Biochemist: The target is a DUF1801 domain-containing protein from Methanococcoides.

Target sequence: MEDEKQNIFNGLRFILSSYVPPLSVKIDESRRYDIYGTKPVQIGRTKKKDMFFAFIIIQKYHVGFYFSPIYTHKDRFDDATEELLHLLKGKSCFHIKRFNAAVFEDIRQLMDKGIKIYEEEGWV

Starting minibinder sequence: DEEASVAAYTQILKDEELEDLIEQLMDNDDDAKILRLYRKILRVIRRKFGPRYVRVFRDYKSFFLIQ

Backbone model:
Amino acid sequence: MEDEKQNIFNGLRFILSSYVPPLSVKIDESRRYDIYGTKPVQIGRTKKKDMFFAFIIIQKYHVGFYFSPIYTHKDRFDDATEELLHLLKGKSCFHIKRFNAAVFEDIRQLMDKGIKIYEEEGWV
Amino acid sequence: DEEASVAAYTQILKDEELEDLIEQLMDNDDDAKILRLYRKILRVIRRKFGPRYVRVFRDYKSFFLIQ
Repeated sequence: MEDEKQNIFNGLRFILSSYVPPLSVKIDESRRYDIYGTKPVQIGRTKKKDMFFAFIIIQKYHVGFYFSPIYTHKDRFDDATEELLHLLKGKSCFHIKRFNAAVFEDIRQLMDKGIKIYEEEGWV
Repeated sequence: DEEASVAAYTQILKDEELEDLIEQLMDNDDDAKILRLYRKILRVIRRKFGPRYVRVFRDYKSFFLIQ
């Protein structure tokens, strides 16, 4: 239902916004919220002005939470909960279909670890 | 300038056809399918918005950095 997706999105946006600063917001809209690191990055041959961290988006059947650190530093997330891993699609997207406080707390813990990783890399 | 680039990137992301293709790409774990979807996305962007928007999308595609 669209109302539940909006509630999920709003809850996730509230969580993500607590990491601004040190992250910075690139897109802030009613159905999409994108946050990035703040420092220049070189990954292999690619140079970037800043490094993508996460975005949330209301999609047709779910709210997507796209979380870069689980892709860039996969080995740092071996302790992810079974509940959280069931939501993971592709390389970095969590499909969230229900408002769930336990999942939100798991996402907060992902954000805490992700920001630490980005600080270690000098990306934020 | 970055404001113009963010606006162009946002315009790409709001296109209904591109939104669907980007979702399919992001949900995929197969590198060959990811690459095929990525190339299709670039062709659609070029057709609908032109080559400047292709450059903008490539610059902001950080979640595809390994490609």

Structural biologist: All structures and binding outcomes here are computed predictions, not measurements.

Biochemist: The first design carries p.Val6Ile. In the binder's first helix, Val6 rests against target Lys26. What happens?

Structural biologist: The swap is expected to enhance affinity, and it becomes the baseline. Ile6 still meets target Lys26, and binder Tyr60 gains a backbone hydrogen bond with target Tyr36. The extra carbon probably fills the space beside the lysine's hydrocarbon stem more snugly.

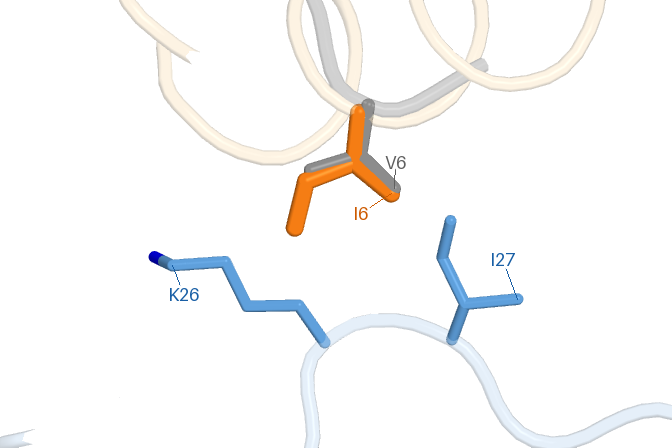
The p.Val6Ile swap, with the old side chain in gray, the new one in orange, and target Lys26 and Ile27 in blue. Only one of the repeated predictions is pictured each time, with dashes for its possible hydrogen bonds; a bond that most other predictions lack is treated as absent in the text.

Biochemist: In the same helix, Glu2 forms salt bridges with target Lys26 and Lys49, though it lies near the target's acidic Asp50. What about p.Glu2Arg?

Structural biologist: That is expected to reduce affinity, so Glu2 stays. The bridges disappear, and Arg2 puts a positive charge beside target Lys26. Pairing with the lysines seems to matter more than relieving repulsion from the aspartate.

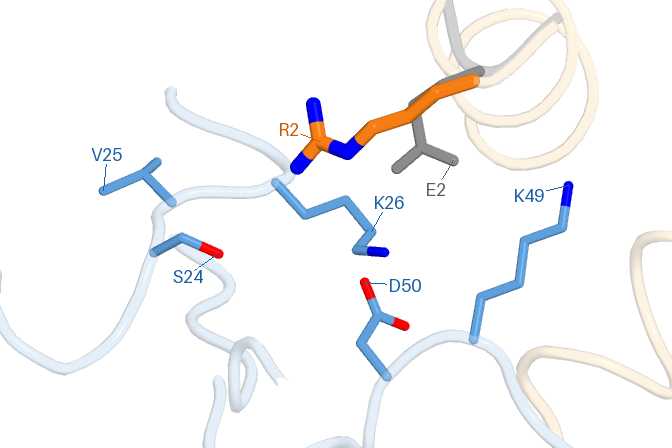
The p.Glu2Arg swap beside target Lys26, Lys49 and Asp50.

Biochemist: Binder Ile6 leans on target Lys26. How does its isomer fare, in p.Ile6Leu?

Structural biologist: Reduced affinity is expected, and the baseline keeps Ile6. Leu6 only grazes the lysine, and binder Tyr60 loses its hydrogen bond with target Tyr36. Shape is the likely cause: isoleucine and valine branch next to the backbone, whereas leucine branches farther out.

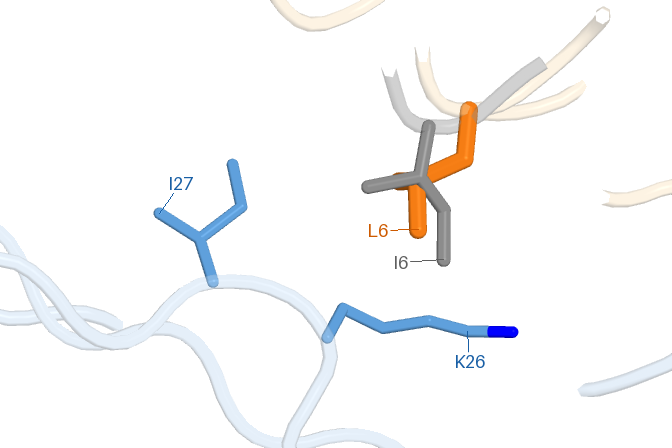
The p.Ile6Leu swap with target Lys26 and Ile27.

Biochemist: Asp31, in the binder's third helix, makes a salt bridge with target Lys91. What does p.Asp31Glu do?

Structural biologist: It is expected to reduce affinity greatly, so Asp31 remains. Glu31 still pairs with target Lys91, but binder Asp29 no longer does. The longer side chain may disturb the local geometry, although the contacts don't fully explain so large a drop.

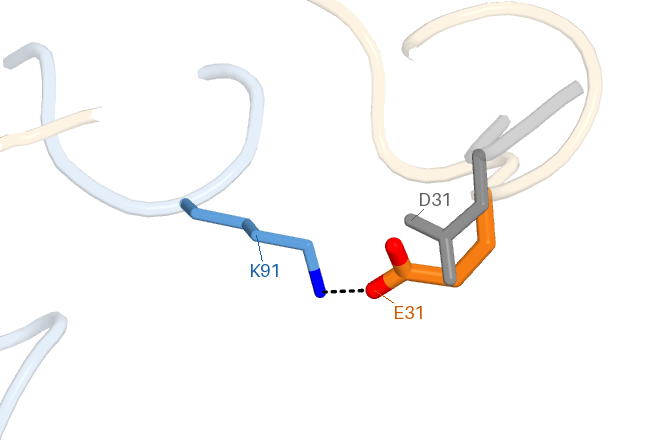
The p.Asp31Glu swap next to target Lys91.

Biochemist: Back in the first helix, binder Tyr9 lies against target Ile27. And p.Tyr9Lys?

Structural biologist: A large reduction in affinity is expected, and Tyr9 is retained. Lys9 leaves target Ile27 and only brushes target Tyr36. Binder Tyr60 loses its contacts with target Lys26 and Tyr36, and binder Asp29 its salt bridge, despite some new contacts elsewhere. The ring probably supplies a broad nonpolar surface that a flexible, charged chain cannot.

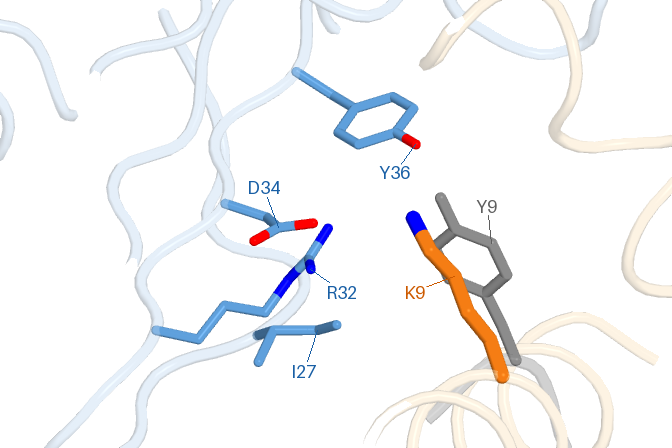
The p.Tyr9Lys swap among target Ile27, Arg32, Asp34 and Tyr36.

Biochemist: Ile66, in the binder's tail, touches target Tyr71. How does p.Ile66Phe compare?

Structural biologist: Affinity is expected to stay about the same, so the baseline stands. Phe66 finds no lasting contact with the target, which suggests that the isoleucine's packing contributes little.

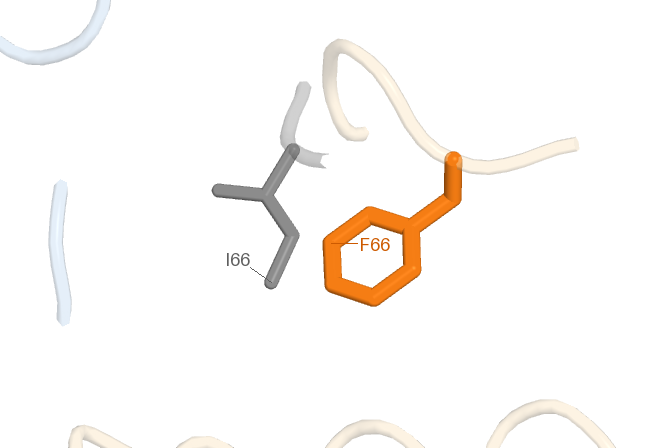
The p.Ile66Phe swap, with the old binder laid onto the new pose and no target residue close enough to draw.

Biochemist: Thr10, in the first helix, only skims target Ile27 and Glu29. What comes of p.Thr10Lys?

Structural biologist: This swap is expected to enhance affinity and is carried forward. Lys10 lies against target Ile27 and forms a salt bridge with target Glu29. Lysine seems to suit both neighbors, offering its hydrocarbon stem to one and its charged tip to the other.

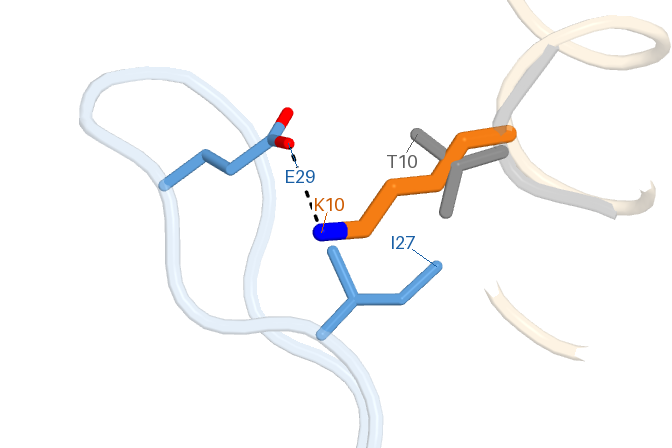
The p.Thr10Lys swap with target Ile27 and Glu29.

Biochemist: In a binder loop, Asn28 has only glancing contact with target Gly90 and Lys91. What about p.Asn28Ser?

Structural biologist: No real change in affinity is expected, and the baseline keeps Asn28. Ser28 touches the same residues just as lightly, so neither side chain appears to supply much direct contact.

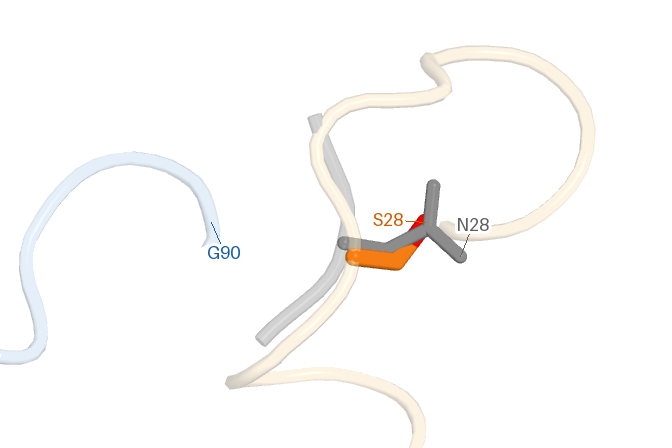
The p.Asn28Ser swap near target Gly90.

Biochemist: In this baseline, binder Ile66 both rests on target Tyr71 and makes a backbone hydrogen bond with it. What does p.Ile66Met give?

Structural biologist: Expected affinity is essentially level, so the swap is not adopted. Met66 keeps the contact with the ring but lacks the hydrogen bond, which is apparently dispensable.

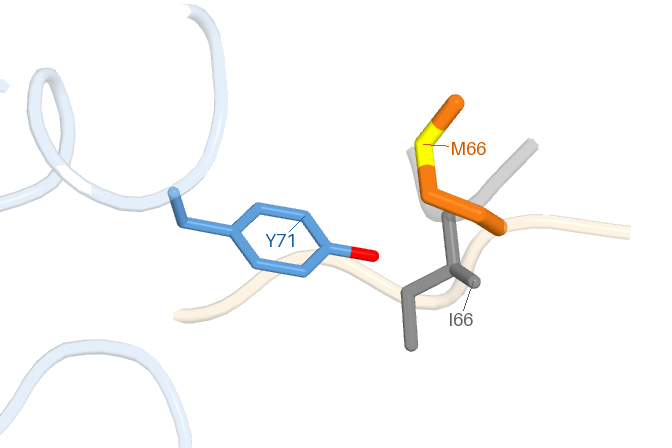
The p.Ile66Met swap beside target Tyr71.

Biochemist: The next design combines p.Asn28Ser and p.Ile66Pro. Beforehand, binder Asn28 grazes target Gly90 and Lys91, while binder Ile66 has its packing and hydrogen bond with target Tyr71. How does it fare?

Structural biologist: Together the swaps are expected to enhance affinity, and both enter the baseline. Ser28 keeps the same light contacts, and Pro66 has no persistent partner. Serine alone makes no evident difference, which points to proline, either by itself or with serine. Its ring may restrain the tail, but the contacts don't explain the gain.

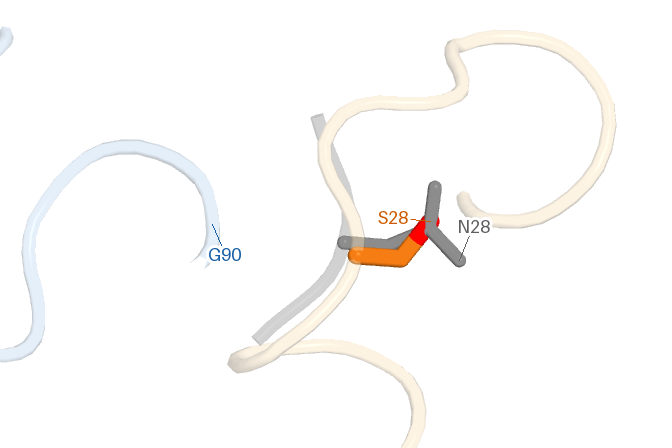
The p.Asn28Ser swap in the combined design, near target Gly90.

Biochemist: Lys61, in the binder's fourth helix, now has no stable contact with the target. What happens with p.Lys61Ser?

Structural biologist: It is expected to enhance affinity greatly, making this the new baseline. Ser61 has no stable contact either, but its neighbors rearrange. Binder Phe63 replaces binder Ser62 against target Phe52 and Phe55, and Ser62 hydrogen-bonds to target Lys48. Seating an aromatic ring on that aromatic patch plausibly outweighs the accompanying loss of binder Asp29's salt bridge with target Lys91.

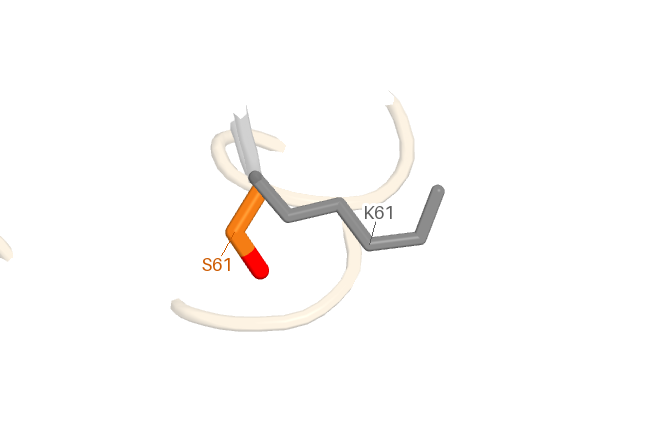
The p.Lys61Ser swap, with no target residue near enough to draw.

Biochemist: Binder Glu2 still bridges to target Lys26 and Lys49, close to target Asp50. What about p.Glu2Asp?

Structural biologist: Affinity is expected to hold roughly steady, and Glu2 stays. The shorter Asp2 loses those contacts, but binder Asp1 takes over the salt bridges. The lysines seem to accept an acid from either position.

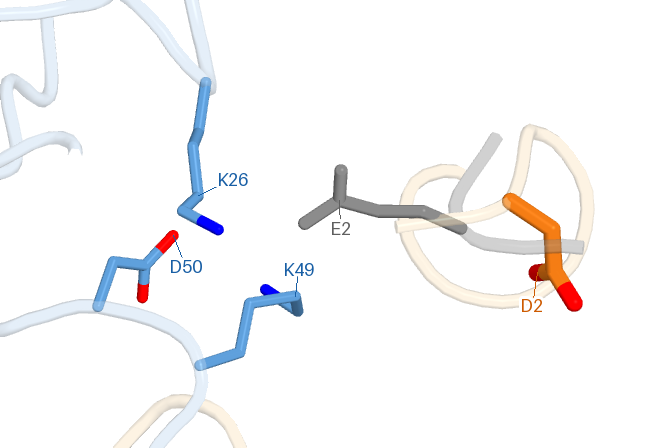
The p.Glu2Asp swap with target Lys26, Lys49 and Asp50.

Biochemist: In the binder's tail, Pro66 now brushes target Tyr71 and Lys91. How does p.Pro66Asp do?

Structural biologist: The swap is expected to reduce affinity, so Pro66 remains. Asp66 gains a salt bridge with target Lys48, but binder Ser62 loses its hydrogen bond to that lysine, and binder Phe64 comes off target Phe55. The new pairing may draw the tail out of a better arrangement.

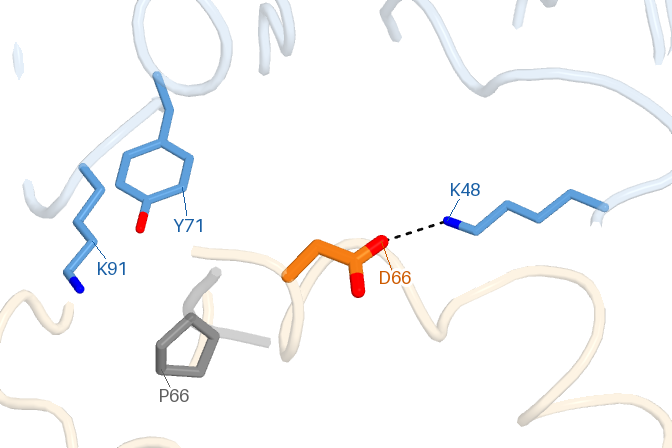
The p.Pro66Asp swap among target Lys48, Tyr71 and Lys91.

Biochemist: Phe64, in the fourth helix, sits against target Phe55 and Tyr66 and has a backbone hydrogen bond with target Lys91. And p.Phe64Tyr?

Structural biologist: Little change in affinity is expected, and the baseline keeps Phe64. Tyr64 preserves the aromatic packing without the hydrogen bond, so the ring is probably what counts.

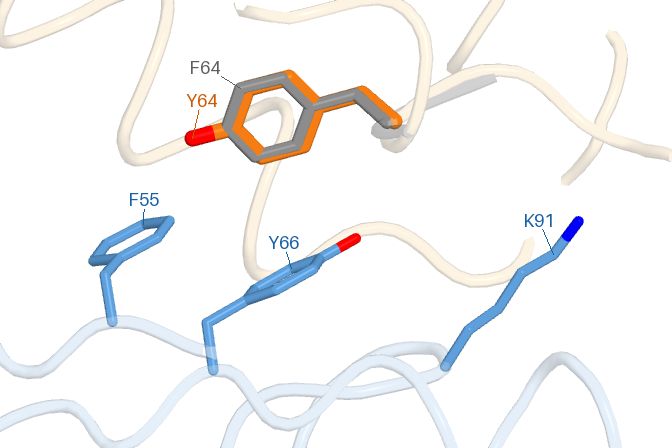
The p.Phe64Tyr swap with target Phe55, Tyr66 and Lys91.

Biochemist: Another design pairs p.Lys14Leu with p.Met26Asn. Lys14, in the binder's first helix, forms a salt bridge with target Glu29; Met26, in its second, nestles against target Phe55 and Tyr66. What is the outcome?

Structural biologist: The pair is expected to reduce affinity sharply, and neither swap is kept. The binder's placement becomes too uncertain to read contacts from. Removing a charge pair could hurt, as could putting a polar amide against aromatic rings, but this design cannot separate the effects.

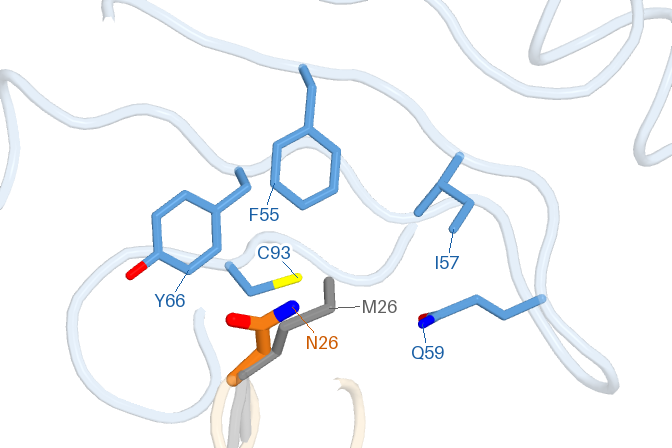
The p.Met26Asn swap, with the variant laid onto the earlier design's pose, near target Phe55, Ile57 and Tyr66.

Biochemist: Binder Ser28 lightly touches target Gly90 and Lys91 from its loop. What does p.Ser28Asp do?

Structural biologist: It is expected to leave affinity much the same, so Ser28 stays. Binder Asp27 gains contact with target Lys89, but Asp28 itself remains peripheral and forms no salt bridge. A nearby lysine is apparently not enough to make an added acid useful.

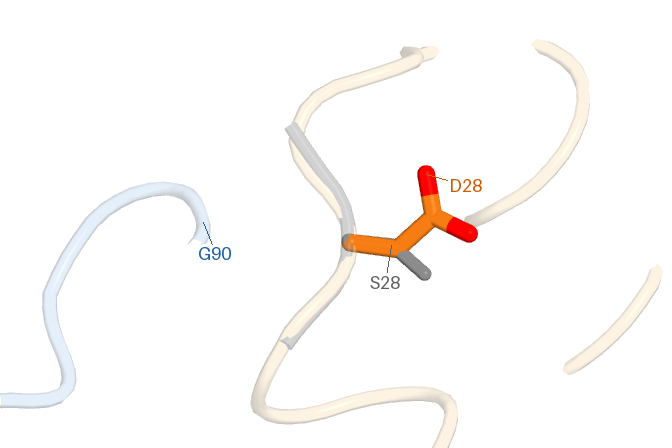
The p.Ser28Asp swap near target Gly90.

Biochemist: What about p.Met26Val, where the binder's methionine lies against target Phe55 and Tyr66?

Structural biologist: Greatly reduced affinity is expected, and Met26 is retained. Val26 touches target Tyr66 but no longer target Phe55, and binder Gln67 stops packing against target Tyr71, although binder Asp29 regains its salt bridge. Valine is probably too short to span the rings, and it is also less suited to a helix.

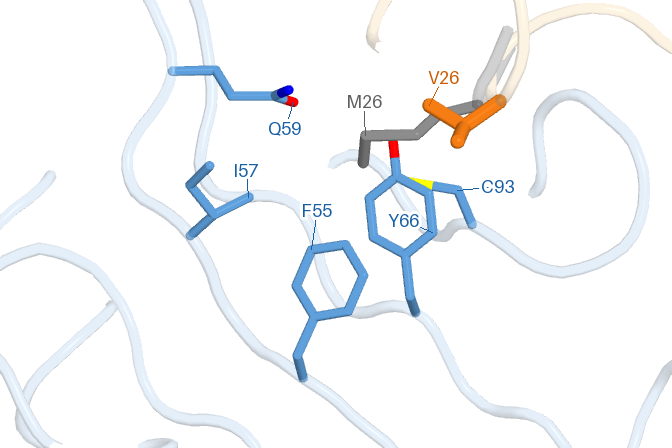
The p.Met26Val swap near target Phe55, Ile57 and Tyr66.

Biochemist: Which design comes out best overall?

Structural biologist: The one carrying p.Val6Ile, p.Thr10Lys, p.Asn28Ser, p.Lys61Ser and p.Ile66Pro. Together they are expected to enhance affinity greatly over the start, and the interface is predicted with confidence.

Final sequence: DEEASIAAYKQILKDEELEDLIEQLMDSDDDAKILRLYRKILRVIRRKFGPRYVRVFRDYSSFFLPQ

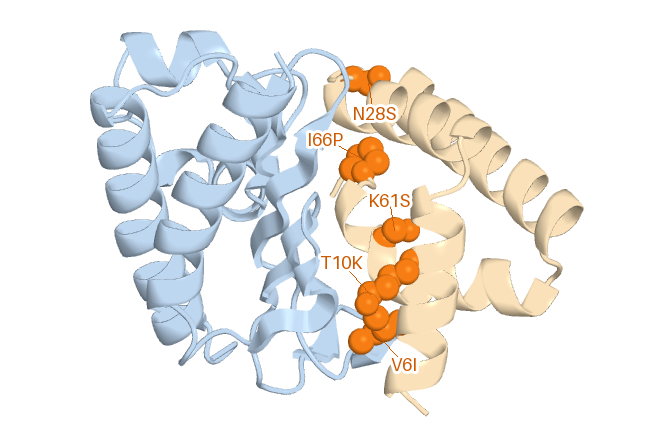
The whole final complex, with the target in pale blue, the binder in pale orange, and side chains that differ from the start as orange spheres.

Biochemist: So what does this target want from a binder?

Structural biologist: The predictions favor nonpolar cover for the target's aromatic patch of Phe52, Phe55 and Tyr66, supplied by the binder's long, flexible Met26 and the rings of its Phe63 and Phe64. Nearby, they favor serine over lysine at binder position 61, and proline at 66 in the company of Ser28, though none of these makes much direct contact. Binder Asp27 adds hydrogen bonds with target Gly90 and His95, as binder Ser62 does with target Lys48.

Along the binder's first helix, they favor an acid near the start for target Lys26 and Lys49, isoleucine at 6 against target Lys26, and tyrosine at 9 against target Ile27. Lysine at 10 joins binder Lys14 in pairing with target Glu29.

They disfavor binder arginine at 2, lysine at 9, a short side chain at 26 and aspartate at 66. Even conservative swaps, such as leucine at 6 or glutamate at 31, can lower predicted affinity, and a new salt bridge is best judged alongside the packing lost around it.